Designing a minibinder against a Myroides 8-oxo-dGTP diphosphatase

The target was 8-oxo-dGTP diphosphatase from Myroides: MLKVCCAIIEHQDKILVAQRSETMLLPLQWEFPGGKLEVGETVEECIVREIKEELVMDIAVVKPLTPVVHHYDTFSLELIPFVCSCKSVHFERKEHKNIVWSDKQRLMDFEWAAADIPIVQEYLKLCN

The starting design was an 83-residue minibinder: GEEAEEAEAGAKNLAPPLRELRDTVDALFRFPKLWRDDQEEYRRHMRVSLARLLEMLREMDLTEGERRVARALIRVLRRKLAQ

The two are predicted to dock like this:
């Protein structure tokens, strides 16, 4: 089972969301940024490292959400989400087409990657 | 590119097995670092997906939109496997 961590990065009532590059297979879908859990690292170390690499942001883990197992045709992926905070809103857009800070009530307006949808839904229920 | 745009344009009402294959191929390409230390397994998944897409074109009664999606996925997989 492949394991990927992702970050729901909060700053004041806004959430960082990222749009996939035009060069990817399903361009323009939106996702929470993250990456592969490596051997010997904790899930918290993974997400801090991945966000630094992808966005040049320093984040802190606030709390986990429920992991989502997504069964594809030839393999399965466990997507492990964390609510995170950051001190600075500054980021560098390296490989994503667009990155925006969204209001929570507009999160369902984005065209999400399929695996991220249950995570968005759980996050919004927590924010009632 | 053009292949990605074609796949997205045809994605709206795919037959479930084609949608599953499209999502599988997308996951293979979404996190390229995921496969850095397991390139043989990565290529194996791509080859299995390719074979299944070719079989679907031969065996299933796909709409023209579905055929465009399948062919776009095939082109992307072939390009990646040739590298």
């Amino acid at each position: 089972m492949l394991k990927v961590c992702c970050a729901i990065i909060e700053h004041q009532d806004k959430i960082l969301v990222a749009q996939r590059s035009e060069t990817m297979l399903l361009p323009l879908q939106w996702e929470f940024p993250g990456g592969k859990l490596e051997v010997g690292e904790t899930v918290e170390e993974c997400i801090v490292r991945e966000i630094k690499e992808e966005l040049v942001m320093d984040i802190a883990v606030v709390k986990p959400l429920t992991p989502v197992v997504h069964h594809y045709d030839t393999f399965s992926l466990e997507l492990i989400p964390f609510v995170c905070s950051c001190k600075s809103v500054h980021f560098e857009r390296k490989e994503h087409k667009n990155i925006v800070w969204s209001d929570k009530q507009r999160l369902m307006d984005f065209e999400w990657a399929a695996a991220d949808i249950p995570i968005v839904q759980e996050y919004l229920k927590l924010c009632n | 590119g053009e292949e990605a745009e074609e796949a997205e344009a045809g994605a709206k009402n795919l037959a479930p097995p084609l949608r599953e294959l499209r999502d599988t191929v997308d996951a293979l390409f979404r996190f390229p670092k995921l496969w850095r230390d397991d390139q043989e397994e990565y290529r194996r998944h791509m080859r299995v997906s390719l074979a299944r897409l070719l079989e679907m074109l031969r065996e299933m009664d796909l709409t023209e939109g579905e055929r465009r999606v399948a062919r776009a996925l095939i082109r992307v997989l072939r390009r990646k496997l040739a590298q």

The site had several distinct patches. The binder's second and third helices met a target loop carrying Tyr72, Asp73, Thr74 and Phe75. The second helix also reached the target's charged Arg20, Glu31 and Asp116, and the loop after it lay over target Leu2, Val4 and Lys36. Another target loop presented Leu25 to the fourth helix and Leu26 to the second.

All structures and outcomes described here were computed, not measured. Each variant was compared with the parent sequence, meaning the best design up to that point.

1. Changing valine 76 to lysine in the binder's fourth helix was predicted to be tolerated, with no real change in rank. The valine had only grazed target Leu25, whereas the longer lysine rested against it, as did binder Phe29. The added contact brought no clear benefit, and the parent sequence was retained.

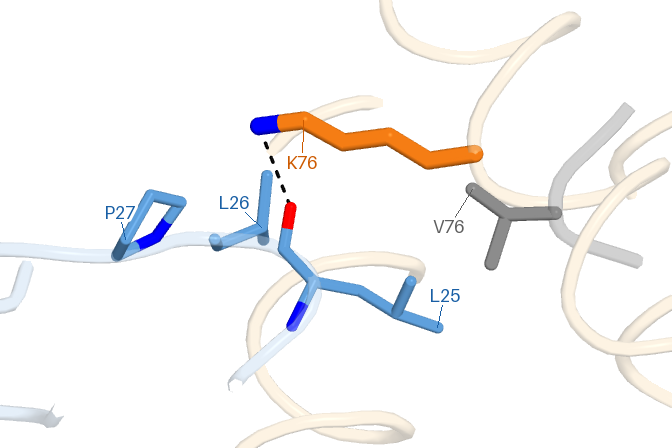
Valine 76 to lysine, with the old side chain in gray, the new one in orange, and target Leu25, Leu26 and Pro27 in blue. These views use one predicted model apiece and draw its polar contacts as dashes; the description keeps to bonds found in a majority of the models.

2. With valine 48 to threonine in the third helix, the ranking stayed about level. The two side chains have nearly the same shape, and both touched target Thr74. Trading a methyl group for a hydroxyl seemed to matter little here, and the mutation was not kept.

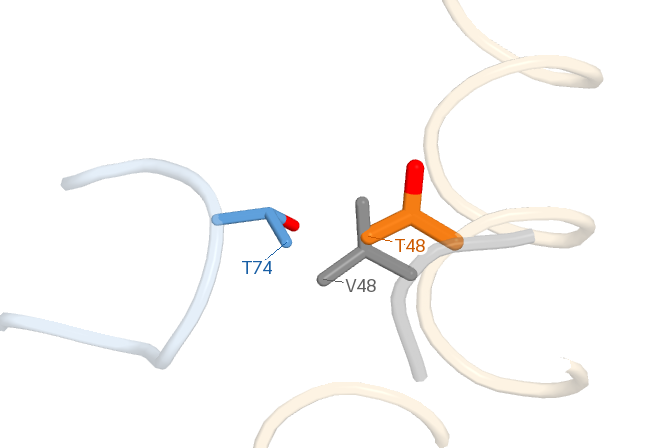
Valine 48 to threonine, beside target Thr74.

3. A variant combining threonine 24 to tyrosine and arginine 30 to aspartate, both in the second helix, ranked lower and was dropped. It could not be placed reliably on the target. In the parent sequence, Thr24 had nestled against target Tyr72, Asp73 and Phe75 and hydrogen-bonded to the Asp73 backbone, while Arg30 had formed salt bridges with target Glu31 and Asp116. A bulky ring could have crowded the first patch, and a negative charge could have been repelled by the second, but neither mutation was tested alone.

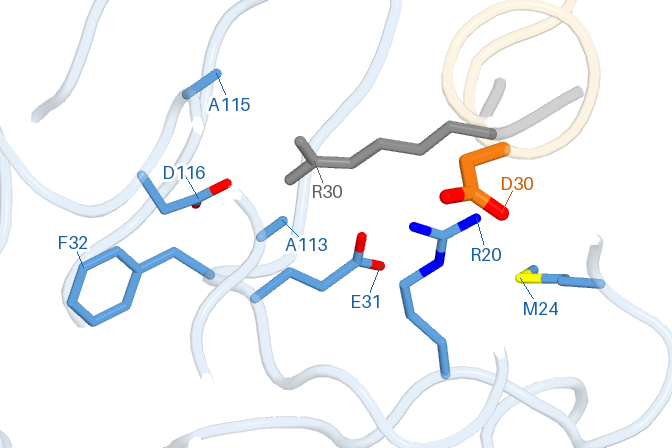
Arginine 30 to aspartate, with the variant laid onto the earlier design's pose, near target residues including Arg20, Glu31 and Asp116.

4. Leucine 34 to proline, in the loop after the second helix, was paired with alanine 72 to tyrosine in the fourth helix, and the modelled interface improved. The alanine had made no consistent contact, but the tyrosine lay against target Leu25 and hydrogen-bonded to its backbone. The proline kept the leucine's contacts with target Leu2 and Lys36 while losing Val4 and a backbone hydrogen bond to Lys36. Elsewhere, binder Phe29 met target Leu25, and binder Lys33 touched target Lys36 and formed a salt bridge with Glu50, although binder Arg30 no longer leaned on target Arg20. This comparison alone could not divide the credit. Both mutations entered the parent sequence.

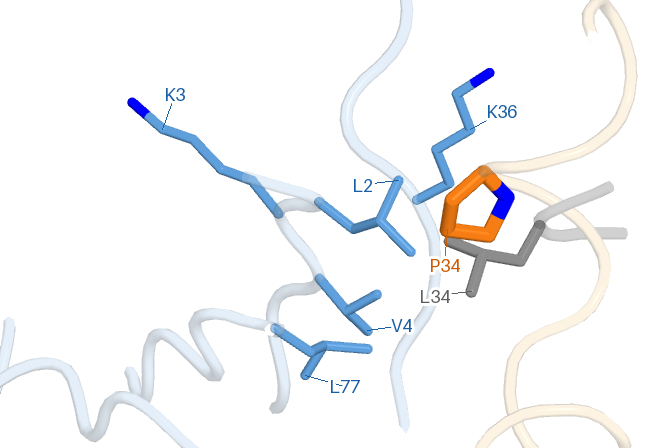
Leucine 34 to proline, with target residues including Leu2, Val4 and Lys36.

5. Mutating glycine 10 to isoleucine in the first helix was predicted to be damaging. The glycine had brushed target Leu26 and Gln29, and the isoleucine found no lasting partner, though binder Ala4 now reached target Pro27 and binder Glu8 hydrogen-bonded to target Gln29. The branched side chain may have altered how the helix sat, but the contacts did not explain the decline. Glycine stayed.

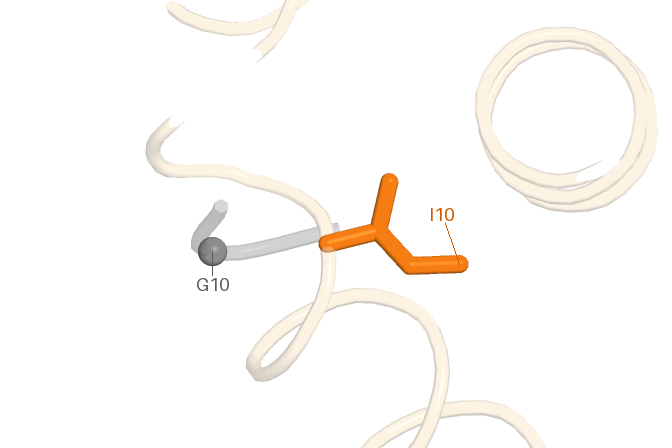
Glycine 10 to isoleucine, with the old binder laid onto the new pose and no target residue near enough to draw.

6. Aspartate 26 to leucine, in the second helix, gave a variant predicted to bind far more weakly. The aspartate had formed a salt bridge with target Arg20 while touching target Leu26. Its replacement touched target Leu25 and Leu26 but could not pair with the arginine. Among other shifts, binder Val25 and Leu73 lost hold of target Leu25. Nonpolar contact was apparently a poor substitute for the charge pair, and the mutation was discarded.

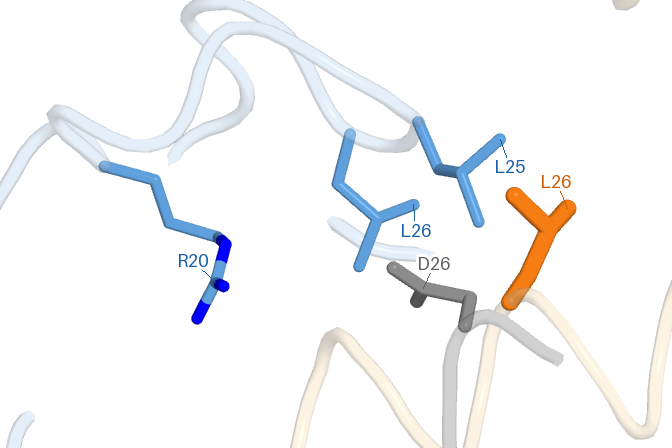
Aspartate 26 to leucine, beside target Arg20, Leu25 and Leu26.

7. After the binder mutation tyrosine 72 to tryptophan, the modelled interface deteriorated. The larger ring still reached from the fourth helix to target Leu25, but the hydrogen bond to that residue's backbone disappeared. A new bond from binder His45 to the target Thr74 backbone did not make up the difference. This suggested that the tyrosine's hydroxyl mattered as well as its ring, and tyrosine was retained.

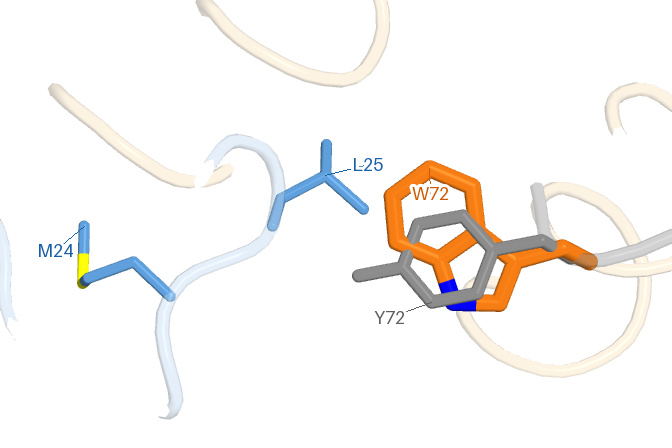
Binder tyrosine 72 to tryptophan, next to target Met24 and Leu25.

8. Valine 76 to lysine, tried again on the current parent sequence, was predicted to be advantageous and was carried forward. Both side chains lay against target Leu25, so the contacts offered no clear explanation. Lysine can lay its hydrocarbon stem on a leucine while leaving its charged tip in water. Since the same mutation had been neutral in variant 1, its value probably depended on its surroundings, perhaps on binder Tyr72, now one helical turn away.

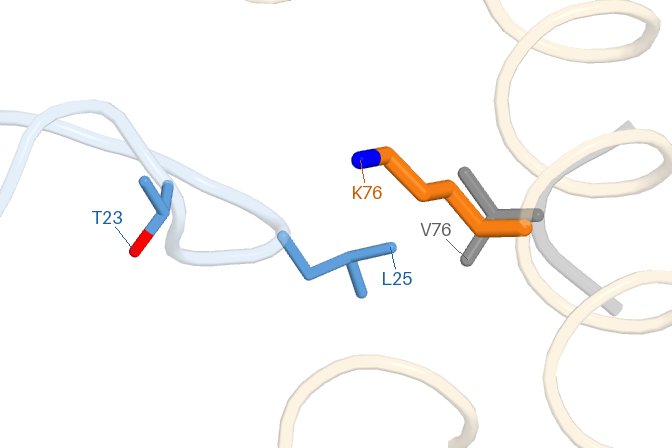
Valine 76 to lysine, next to target Thr23 and Leu25.

9. The variant carrying glutamate 20 to glutamine in the second helix was predicted to bind more tightly. The glutamate had held its negative charge close to target Asp73. Glutamine, similar in size but neutral, preserved the contact, so relief of that repulsion was the likely benefit. This variant became the parent sequence.

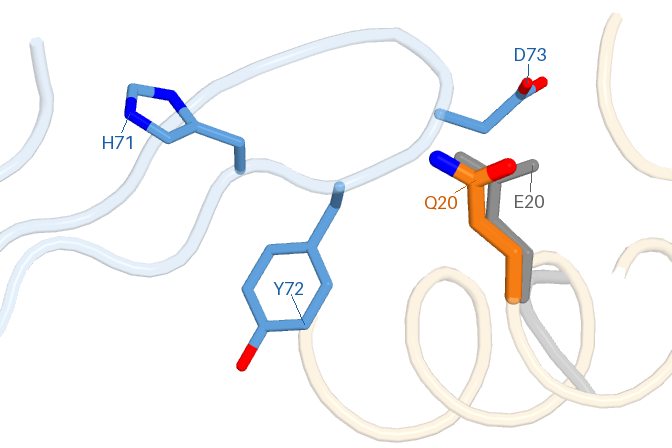
Glutamate 20 to glutamine, facing target His71, Tyr72 and Asp73.

10. Switching arginine 36 to glutamate, in the loop after the second helix, left the ranking essentially unchanged. Neither side chain engaged the target consistently in this comparison, which may be why reversing the charge mattered so little. Binder Lys33 gained a backbone hydrogen bond to target Lys36, but the parent sequence stayed as it was.

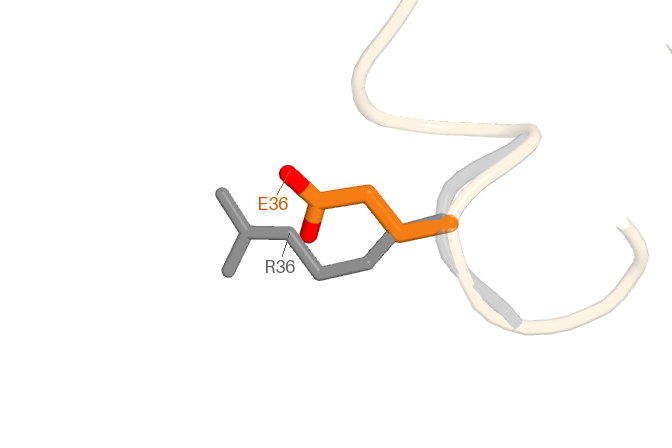
Arginine 36 to glutamate, with no target residue close enough to show.

11. Aspartate 23 to phenylalanine in the second helix was predicted to be severely damaging. The aspartate had rested on target Tyr72, and the variant yielded no trustworthy binding arrangement from which to read new contacts. Aromatic rings often pair well, but there may have been too little room for another one here. The aspartate remained.

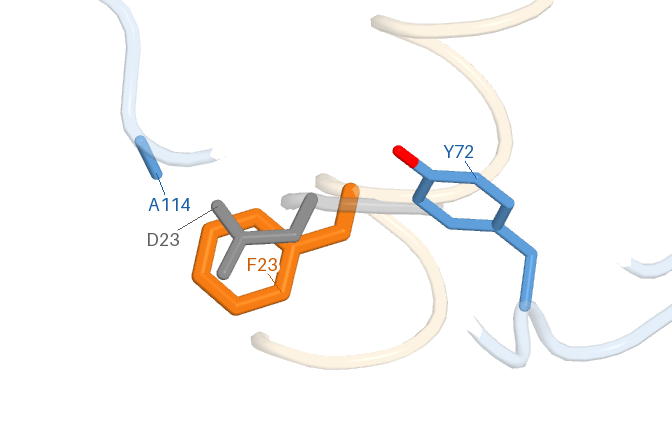
Aspartate 23 to phenylalanine, with target Tyr72 and Ala114.

12. With leucine 21 to proline, also in the second helix, the design ranked far lower and was set aside. The leucine had touched target Asp73, whereas the proline variant had no dependable placement. Proline lacks the backbone amide hydrogen that helices use for bonding, so it plausibly distorted the helix carrying much of the interface.

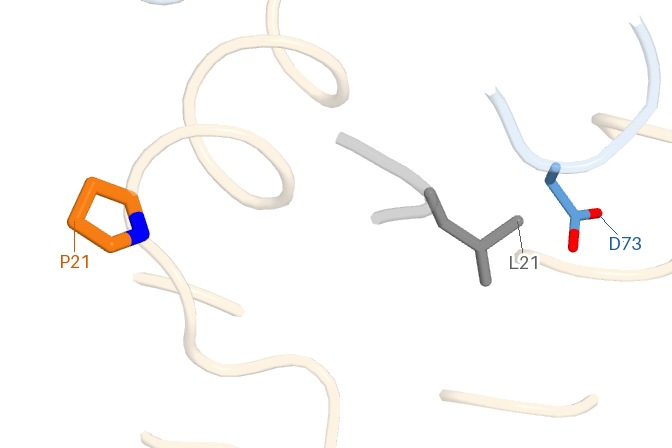
Leucine 21 to proline near target Asp73, with the variant laid onto the earlier design's pose.

13. Changing aspartate 26 to arginine made the modelled interface deteriorate sharply. Contact with target Leu26 survived, but the salt bridge to target Arg20 was lost and the binder shifted. It picked up interactions, including a salt bridge from its Lys33 to target Glu54, while its Glu6, Arg22 and Val25 parted from target Pro27, Leu26 and Leu25, respectively. Together with variant 6, this pointed to a need for negative charge opposite target Arg20. The mutation was not kept.

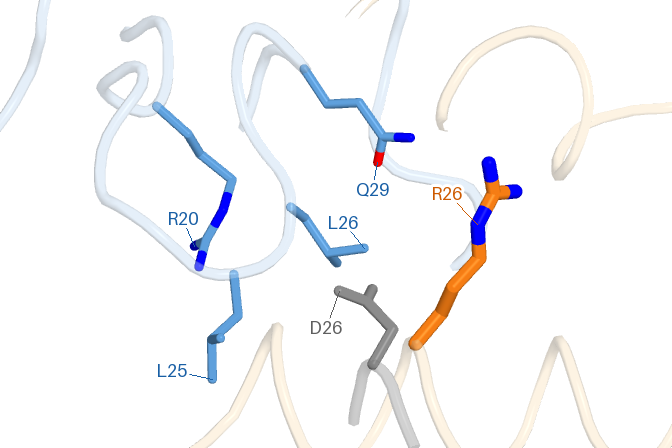
Aspartate 26 to arginine, among target Arg20, Leu25, Leu26 and Gln29.

14. In the third helix, arginine 52 to leucine produced a variant predicted to bind more weakly. The arginine had lain against target Asp73 and formed a salt bridge with it, while the shorter, uncharged leucine scarcely reached it. Binder Gln20 gained hydrogen bonds to target Asp73 and the His71 backbone, apparently too little to replace the charge pair. Arginine was retained.

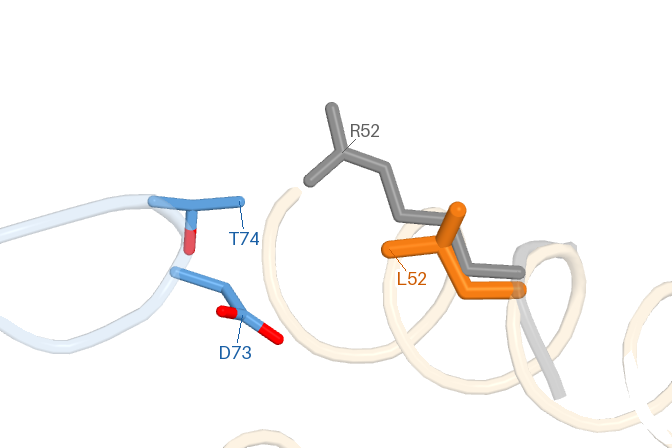
Arginine 52 to leucine, beside target Asp73 and Thr74.

15. Glutamine 20 to histidine was predicted to be tolerated, ranking about level with the parent sequence. The histidine kept the contact with target Asp73, hydrogen-bonded to its backbone and also touched target Tyr72. That these additions brought no clear gain fitted the idea that avoiding a negative charge mattered most at this position. Glutamine stayed.

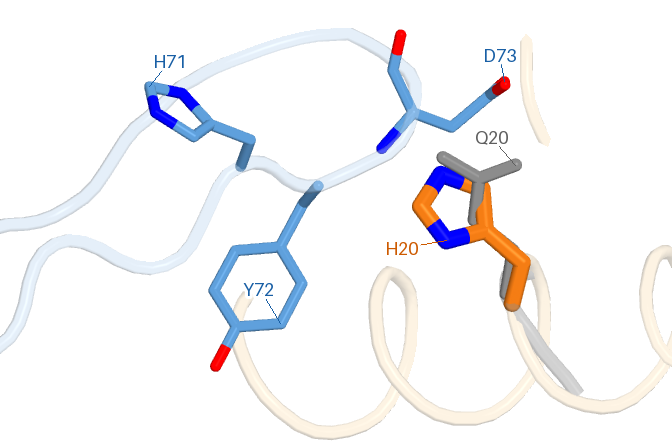
Glutamine 20 to histidine, facing target His71, Tyr72 and Asp73.

16. The variant with arginine 52 to aspartate ranked lower and was dropped. The salt bridge to target Asp73 gave way to neighbouring negative charges. Binder Leu21 also lost contact with target Asp73, and binder Thr24 with target Phe75, although binder Gln20 bonded to the target His71 backbone. Since leucine had also fared worse here, the missing salt bridge was the simplest shared explanation.

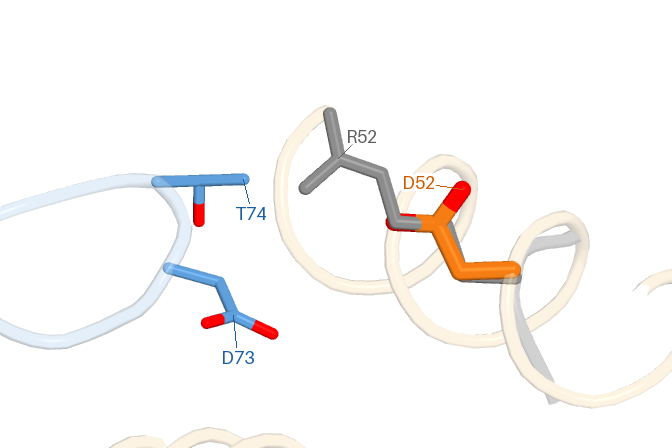
Arginine 52 to aspartate, beside target Asp73 and Thr74.

17. Mutating proline 34 to leucine, which restored the starting loop residue, was predicted to be advantageous and was kept. The leucine held on to target Leu2 and Lys36 and regained Val4, while binder Lys33 lost its contact with target Lys36 and its salt bridge to Glu50. Fuller coverage of the nonpolar patch seemed to outweigh those losses. The result also suggested that the tyrosine had supplied the gain in variant 4, though the parent sequence had changed since then.

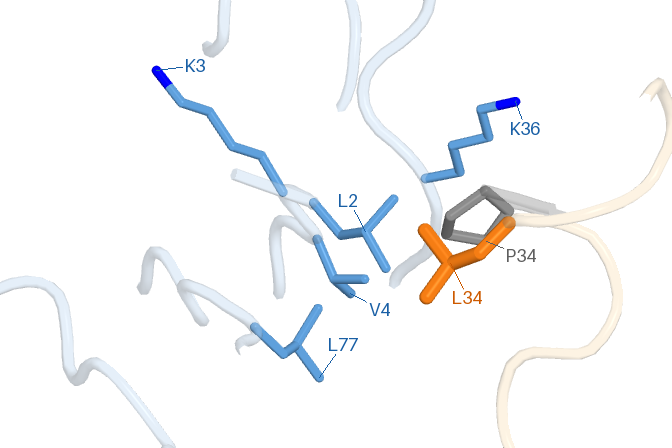
Proline 34 to leucine, with target residues including Leu2, Val4 and Lys36.

Variant 17 was the best design overall: GEEAEEAEAGAKNLAPPLRQLRDTVDALFRFPKLWRDDQEEYRRHMRVSLARLLEMLREMDLTEGERRVARYLIRKLRRKLAQ

It ranked far higher than the start, and its interface was predicted with confidence. It differed by three mutations: glutamate 20 to glutamine, alanine 72 to tyrosine and valine 76 to lysine.

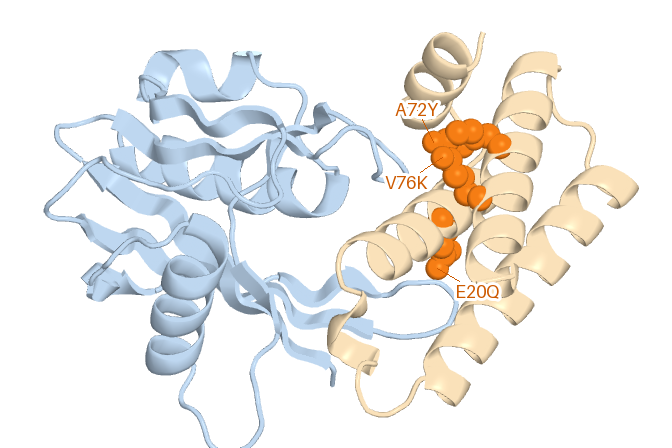
The whole final complex, with the target in pale blue, the binder in pale orange and the side chains that differ from the start as orange spheres.

Against this target, the predictions favored an intact second helix and charges that complemented the site. The clearest preference was for aspartate at binder position 26, opposite target Arg20. Around target Asp73, they favored arginine at binder position 52 and a non-acidic polar residue, glutamine or histidine, at 20. Binder Thr24, against the same target loop, and Arg30, paired with target Glu31 and Asp116, also looked worth keeping, although they were only changed together.

On the nonpolar patches, the predictions favored leucine at binder position 34 over target Leu2 and Val4. At target Leu25 they favored binder Tyr72, offering both a ring and a hydrogen bond, with Lys76 alongside it. Binder Ala27, Leu28, Trp35 and His45 covered target Phe75, and binder Phe31 met target Val4 and Leu77, but these were never varied. Binder positions 36 and 48 tolerated the one substitution each received. The changes to avoid in the binder were proline at 21, a bulky aromatic at 23, isoleucine in place of Gly10, and any that gave up the salt bridges to target Arg20 or Asp73.